The target was NTF2-related export protein 2-like, from Pancrustacea.

Target sequence: MSVLELKDDKSLNTEATVTAQEFVKKFYEVLDKRRHTLSKLYLDTGTLVWNGNSVTGADAIQAFLETLPTSEHTVICVDAQAVSSAAVDAQTTVLIVVSGQVRLKNTTRSFQQHFMLTAQERKWKVVTDCFRFQELVS

Starting nanobody, numbered sequentially along the chain: QVQLVETGGGLVQAGGSLRLSCATSGFTFRLKAMGWYRQAPGKERELVASISISGRTNYADSVKGRFTISRDNAKNTISLEMNSLKPDDTAVYYCNILSRFDDEPDNWGQGTQVTVSS

The two are predicted to dock like this:
């Protein structure tokens, strides 16, 4: 792929940004307010790395996150990039980078989170999820 | 509530043309990729054409070059212009959101019958 990829990538990245913004809004609403339904957002084979801790499977991911304190996420930035393959029938995949702050009871921490999002059976699903608290500079 | 109303079907001779229309409501149309699907008797519903948020199109091999999907974000509609129709195109045609989030309704319209006689 060469010069043609560059032109197509701009249009695809604009679409990826729209999809990412909608997804991110729904993801944190579910995580913060309806966490017991979170597994529905992941592929059955989805993976999470949470501050270096690996969890595999949608149900296991939900169970793990349910052990964590109640949260309120504030999204500051969302960046997205479409992933295209040479195959004509390639499934649409979106890489998403989120930065923001999360309130946990009496403390607020900065975070970064990465998603790989794909469409399966007419639903957007998380393939991979990587979350990390960002260290504060004192 | 997502509403999808398909119109424009009918009986045509092989080689003829039809234009289908889909009126939508109950969701933010401009933020959704849309598709036209068809279901022949005894067969599974299949995607025949899709159109992205920005207007990029994709077609099933069986209709490529004969069908054209388009969207009108001002009217919240999509259309399917079908040319060079074949008896194998006979089906009920449906429109829908191509990919949805888990908490969004997933319902179908009544569809519109397209019958192509030989």
């Amino acid at each position: 792929m060469s010069v043609l990829e560059l032109k197509d990538d701009k249009s695809l990245n604009t679409e990826a940004t729209v999809t990412a913004q909608e997804f991110v809004k729904k993801f944190y609403e579910v995580l913060d307010k309806r966490r017991h339904t979170l597994s529905k957002l992941y592929l059955d084979t989805g993976t999470l790395v949470w501050n270096g801790n690996s969890v595999t499977g949608a149900d296991a991911i939900q169970a793990f996150l349910e052990t964590l304190p109640t949260s309120e996420h504030t999204v500051i930035c969302v960046d997205a990039q479409a992933v295209s393959s040479a195959a004509v029938d390639a499934q649409t995949t979106v890489l998403i980078v989120v930065s923001g702050q999360v309130r946990l009871k009496n403390t607020t921490r900065s975070f970064q989170q990465h998603f790989m999002l794909t469409a399966q059976e007419r639903k957007w699903k998380v393939v991979t999820d990587c979350f990390r608290f960002q260290e504060l500079v004192s | 509530q997502v509403q999808l109303v398909e119109t424009g079907g009918g009986l045509v001779q092989a080689g003829g043309s039809l234009r289908l229309s889909c009126a939508t409501s109950g969701f933010t149309f401009r933020l959704k990729a849309m598709g036209w699907y068809r279901q022949a008797p005894g067969k599974e519903r299949e995607l025949v054409a899709s159109i992205s948020i920005s207007g990029r199109t994709n077609y099933a091999d069986s209709v490529k070059g004969r069908f054209t999907i388009s969207r009108d974000n001002a009217k919240n509609t999509i259309s399917l212009e079908m040319n060079s129709l074949k008896p194998d195109d006979t089906a009920v045609y449906y429109c829908n959101i191509l990919s949805r989030f888990d908490d969004e309704p997933d319902n179908w319209g009544q569809g519109t019958q397209v019958t192509v006689s030989s």

All structures and binding outcomes here were computed, not measured.

The first variant carried Ile53Pro and Ser54Leu in CDR2 and Ser99Gly in CDR3. Ile53 had rested on target Val18, Ser54 had hydrogen-bonded to target Glu15, and Ser99 had leaned on target Trp124. It was predicted to bind far more weakly than the starting design, which remained the current lead. The binder shifted, Pro53 only grazed the target, and binder Arg56 lost its salt bridge to Glu15. Gly99 made only a backbone hydrogen bond, to target Arg122, so lost packing may have contributed.

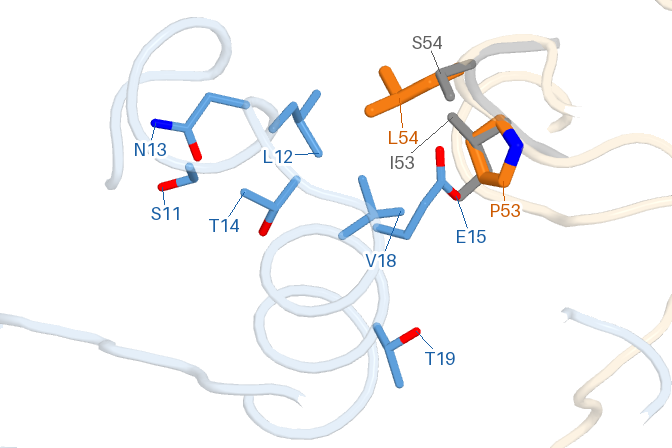
Ser54Leu and Ile53Pro near target Thr14, Glu15 and Val18, with old side chains gray, new ones orange and target residues blue. Throughout, dashed lines are the polar contacts of just the one model drawn; a bond that most other predictions lack is treated as absent in the text.

Next came Leu31Ile, Arg56Asn, Ser99Lys and Asp102Glu. On the target, Leu31 of CDR1 had touched Glu22, Arg56 Leu12 and Glu15, Ser99 Trp124, and Asp102 Lys40 and Lys123. This variant underperformed the current lead in predicted binding. Glu102 added a salt bridge to target Lys125, but the pose moved, Asn56 lost contact, and Ile31 and Lys99 made little. Lysine probably sat poorly beside the positive target residues Arg122 and Lys123.

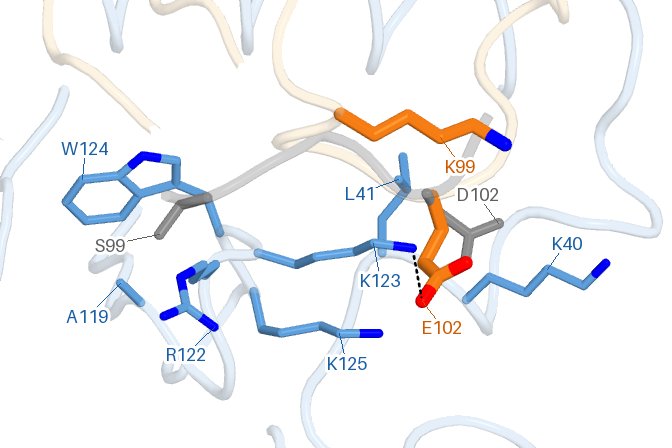
Asp102Glu and Ser99Lys near target Lys40, Arg122, Lys123 and Lys125.

Ser54Phe, Leu98Val and Ser99Gly replaced the serines facing target Glu15 and Trp124 and a leucine that grazed target Arg122. The computed outcome was a decline in binding. Phe54 lay against target Thr14 and Glu15, while Gly99 again offered only backbone hydrogen bonds. Lacking a side chain at 99 may have been costly, though that substitution was not isolated.

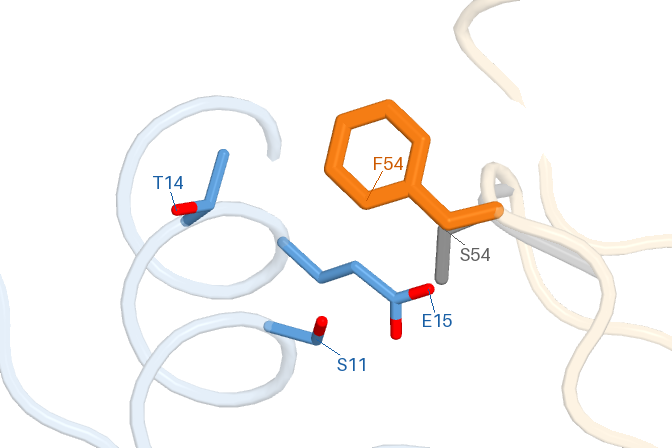
Ser54Phe beside target Ser11, Thr14 and Glu15.

Lys32Tyr, Ser52Leu, Ile53Pro and Asp102Ser altered residues that had formed salt bridges with target Glu22 (Lys32) and Lys123 (Asp102), hydrogen-bonded to Glu15 (Ser52) and touched Val18 (Ile53). Modeling suggested a large loss of affinity. No reliable placement emerged, leaving no contacts to explain it.

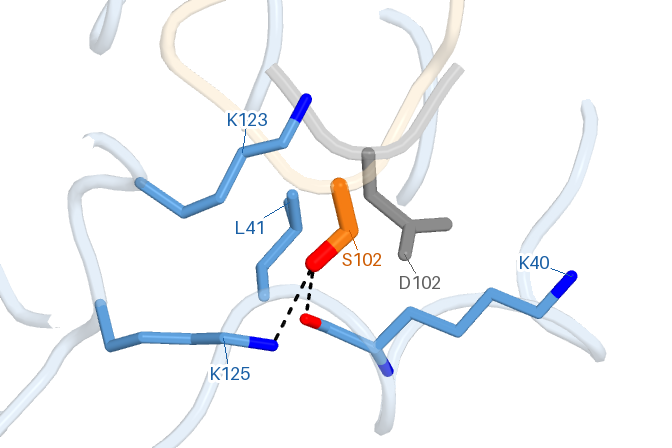
Asp102Ser near target Lys40, Leu41, Lys123 and Lys125.

Leu31Asp, Ile53Pro and Ser99Gly changed side chains that had met target Glu22, Val18 and Trp124, respectively. They seemed to leave predicted affinity much lower. The binding mode was uncertain, but an aspartate facing Glu22 could have been repelled.

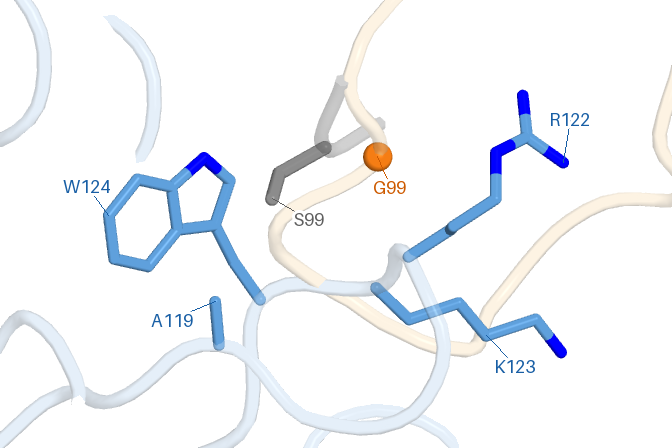
Ser99Gly, overlaid on the earlier pose, near target Ala119, Arg122 and Trp124.

Another variant combined Ser54Thr, Ile97Pro, Leu98Pro and Arg100Lys. Ser54 had engaged target Glu15, Ile97 and Leu98 had adjoined target Arg122, and Arg100 had paired its backbone with those of target Arg122 and Trp124. The predicted effect on binding was negative. That pairing survived, but Thr54 lacked the backbone bond to Glu15, and binder Glu104 lost its salt bridge to target Lys26. Consecutive prolines may also have strained CDR3.

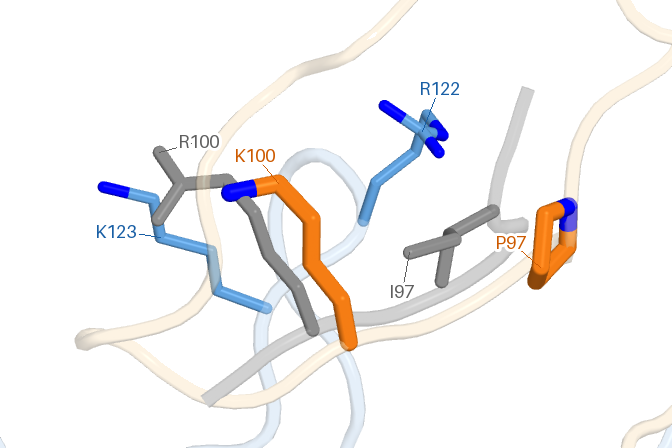
Arg100Lys and Ile97Pro beside target Arg122 and Lys123.

Phe29Leu, Ser99Thr and Asp102Ser were evaluated together. Phe29 had made no lasting contact, Ser99 had touched target Trp124, and Asp102 had met target Lys40 and Lys123. This variant was predicted to bind more strongly and became the current lead. Leu29 stayed clear of the target, while Thr99 nestled among target Ala119, Arg122, Lys123 and Trp124. Ser102 touched target Leu41 and hydrogen-bonded to the backbones of Lys40 and Trp124. Threonine's extra methyl and serine's small polar group plausibly fitted better, outweighing the lost salt bridge.

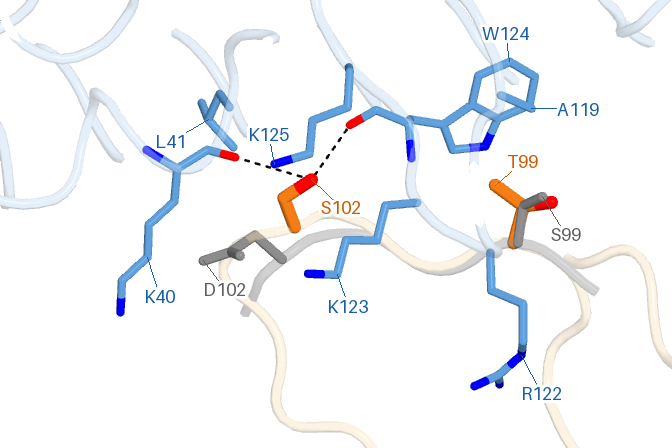
Asp102Ser and Ser99Thr among target Lys40, Leu41, Ala119 and Trp124.

Leu31Val and Lys32Tyr followed in CDR1. In the current lead, Leu31 lay against target Val18 and Glu22, and Lys32 had no persistent partner. The variant outperformed it in modeled binding, and both substitutions were carried forward. Val31 kept the same neighbors and Tyr32 made no stable contact, so the contacts did not explain the gain.

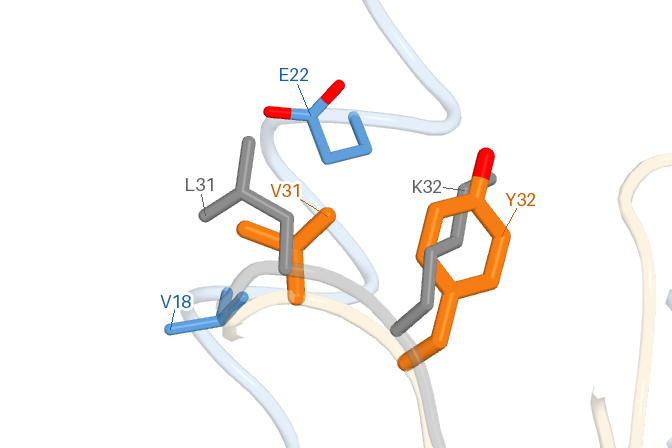
Leu31Val and Lys32Tyr near target Val18 and Glu22.

Ser54Gly and Phe101His changed the serine bonded to target Glu15 and a CDR3 ring surrounded by target Thr19, Glu22, Phe23, Lys26 and Trp124. The outcome was a steep decline in predicted binding, without a dependable pose. Histidine, smaller and more polar, probably suited that partly aromatic pocket less well.

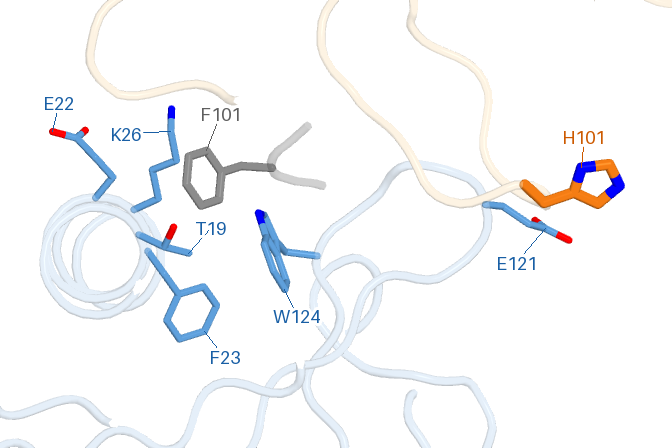
Phe101His, overlaid on the earlier pose, near target Phe23, Lys26 and Trp124.

Ser54Tyr and Thr99Pro altered the contacts with target Glu15 and with the patch around target Ala119 and Trp124. Modeling suggested that the binder lost much of its affinity. Tyr54 reached target Thr14 and Pro99 kept threonine's neighbors, though binder Arg100 came away from target Lys123. The contacts explained little, but proline's rigidity or tyrosine's bulk may have interfered.

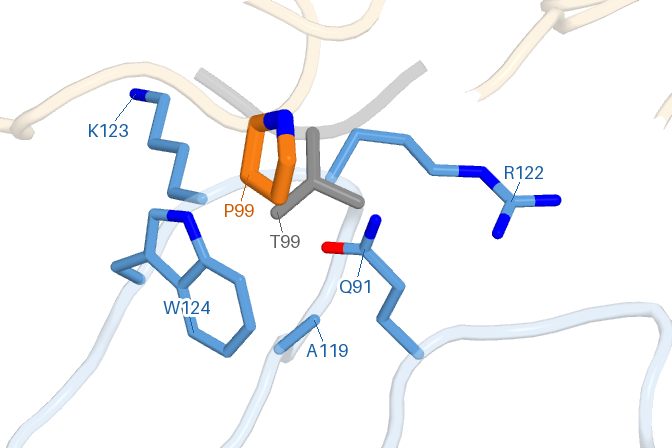
Thr99Pro among target Ala119, Arg122, Lys123 and Trp124.

Leu98Trp and Ser102Asp replaced a leucine that skimmed target Arg122 and the serine bonded to the target backbone at Lys40 and Trp124. Predicted affinity appeared to end up far lower. Trp98 gained nothing, Asp102 touched only target Lys26, and binder Thr99 lost target Ala119. The vanished hydrogen bonds suggested that serine suited 102 better, despite the lysines nearby.

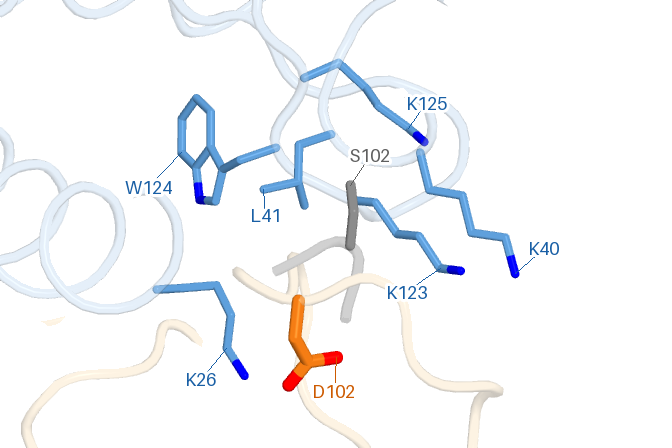
Ser102Asp near target Lys26, Lys40, Leu41 and Trp124.

Val31Phe, Ile53Met, Ser54Arg and Asp106Tyr came next. Val31 and Ile53 had shared target Val18, Ser54 had held target Glu15, and Asp106 had formed a salt bridge with target Arg122. The computed effect on binding was strongly negative, and no credible pose was found. Crowding around Val18 and loss of the charge pair were possible causes.

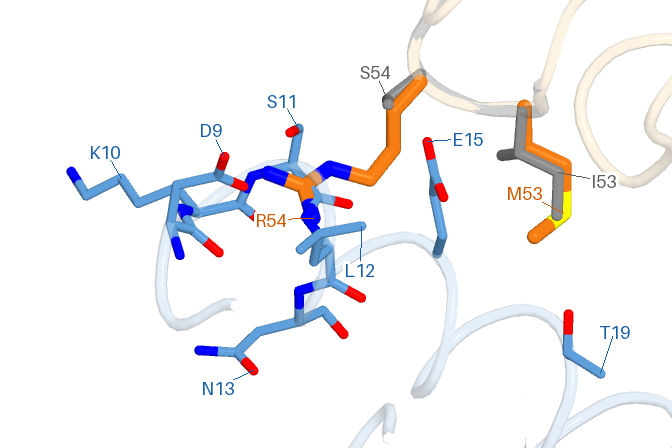
Ser54Arg and Ile53Met, overlaid on the earlier pose, near target Ser11, Leu12 and Glu15.

Val31Tyr, Ser52Arg and Arg56Val were evaluated as a set. Val31 had touched target Val18 and Glu22, while Ser52 and Arg56 had both engaged target Glu15. This binder was predicted to bind far more weakly than the current lead. Tyr31 kept only Val18, Val56 lost contact, and Arg52 touched Glu15 without forming a salt bridge. Binder Ser54 also lost its backbone bond to Glu15, so moving the arginine apparently unsettled CDR2.

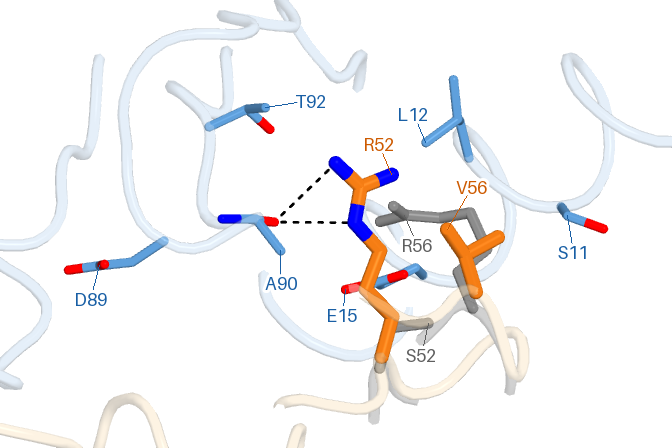
Ser52Arg and Arg56Val near target Leu12 and Glu15.

Ser52Lys and Phe101Gly replaced a hydrogen-bond partner of target Glu15 and the ring against target Phe23 and Trp124. The variant fell far short of the current lead in predicted binding and could not be placed with confidence. Glycine would presumably have left the aromatic pocket empty.

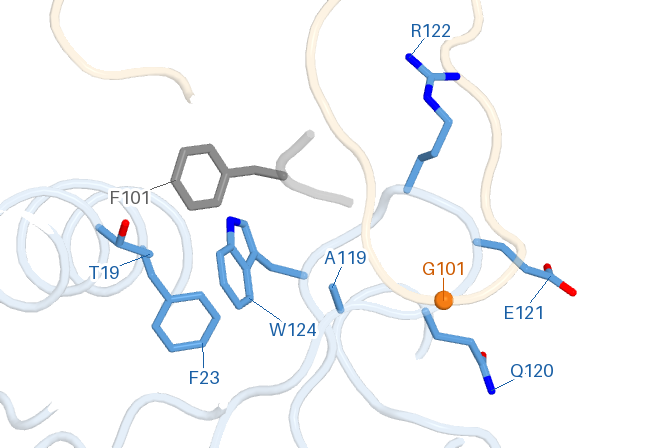
Phe101Gly, overlaid on the earlier pose, near target Thr19, Phe23 and Trp124.

Asn96Val, Leu98Val, Thr99Asp and Phe101Leu all fell in CDR3. Asn96 and Leu98 had brushed target Arg122, while Thr99 and Phe101 had both contacted target Trp124. The modeled outcome was a large decline, with no trustworthy pose. Leucine may have underfilled the pocket, and a charge at 99 may have been hard to bury.

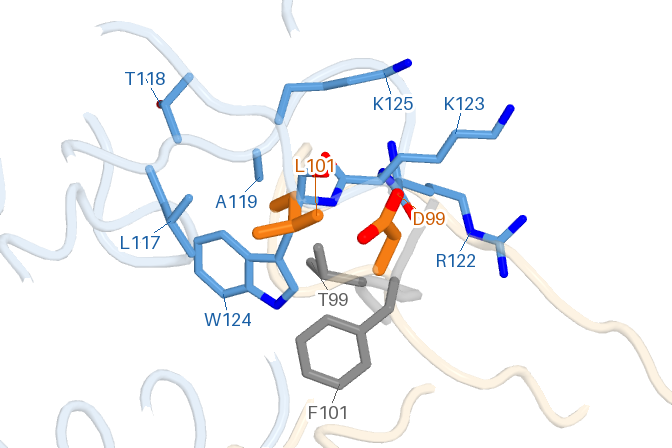
Phe101Leu and Thr99Asp, overlaid on the earlier pose, near target Ala119, Arg122 and Trp124.

Ser52Leu, Ile53Pro, Ser54Leu and Leu98Val changed both serines bonded to target Glu15, the isoleucine on target Val18 and the leucine near target Arg122. Modeling suggested a gain in affinity, and this variant became the current lead. Leu52, Pro53 and Leu54 together covered target Thr14, Glu15 and Val18. Binder Arg56 lost its salt bridge, but backbone hydrogen bonds from residues 54 to 56 held Glu15, and Val98 made one to Arg122. Each substitution had appeared earlier in a variant predicted to be weaker, so their value probably depended on context, perhaps on reshaping CDR2 as a unit with Thr99 in place.

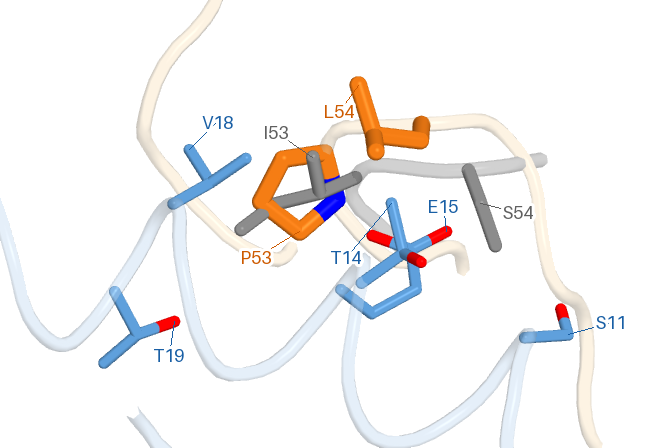
Ser54Leu and Ile53Pro beside target Thr14, Glu15 and Val18.

That variant was the best overall, predicted to bind far better than the start and with a confidently modeled interface. It carried Phe29Leu, Leu31Val, Lys32Tyr, Ser52Leu, Ile53Pro, Ser54Leu, Leu98Val, Ser99Thr and Asp102Ser.

Final sequence: QVQLVETGGGLVQAGGSLRLSCATSGFTLRVYAMGWYRQAPGKERELVASILPLGRTNYADSVKGRFTISRDNAKNTISLEMNSLKPDDTAVYYCNIVTRFSDEPDNWGQGTQVTVSS

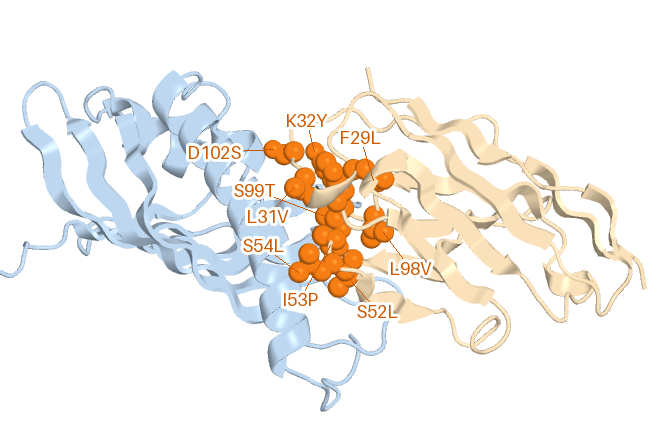
The whole final complex, with the target pale blue, the binder pale orange and side chains differing from the start as orange spheres.

For this target, the predictions favored a CDR3 whose backbone paired with target Arg122 and Trp124, with Phe101 in the pocket by target Phe23 and Trp124. Small, uncharged side chains flanked it best: threonine at 99 and serine at 102. Binder Asp103, Glu104 and Asp106 met target Arg34, Lys26 and Arg122, while framework Tyr37 and Trp108 also engaged Arg122. Along the target helix bearing Thr14, Glu15 and Val18, the predictions favored Val31 and a nonpolar Leu52, Pro53 and Leu54, with Arg56 retained and the CDR2 backbone satisfying Glu15.

They disfavored variants that replaced Phe101 or Arg56, put glycine, proline or a charge at 99, restored aspartate at 102, or placed aromatics at 31 or 54 or long basic residues at 52. Since every variant combined substitutions, these preferences remained inferences from the combinations tried.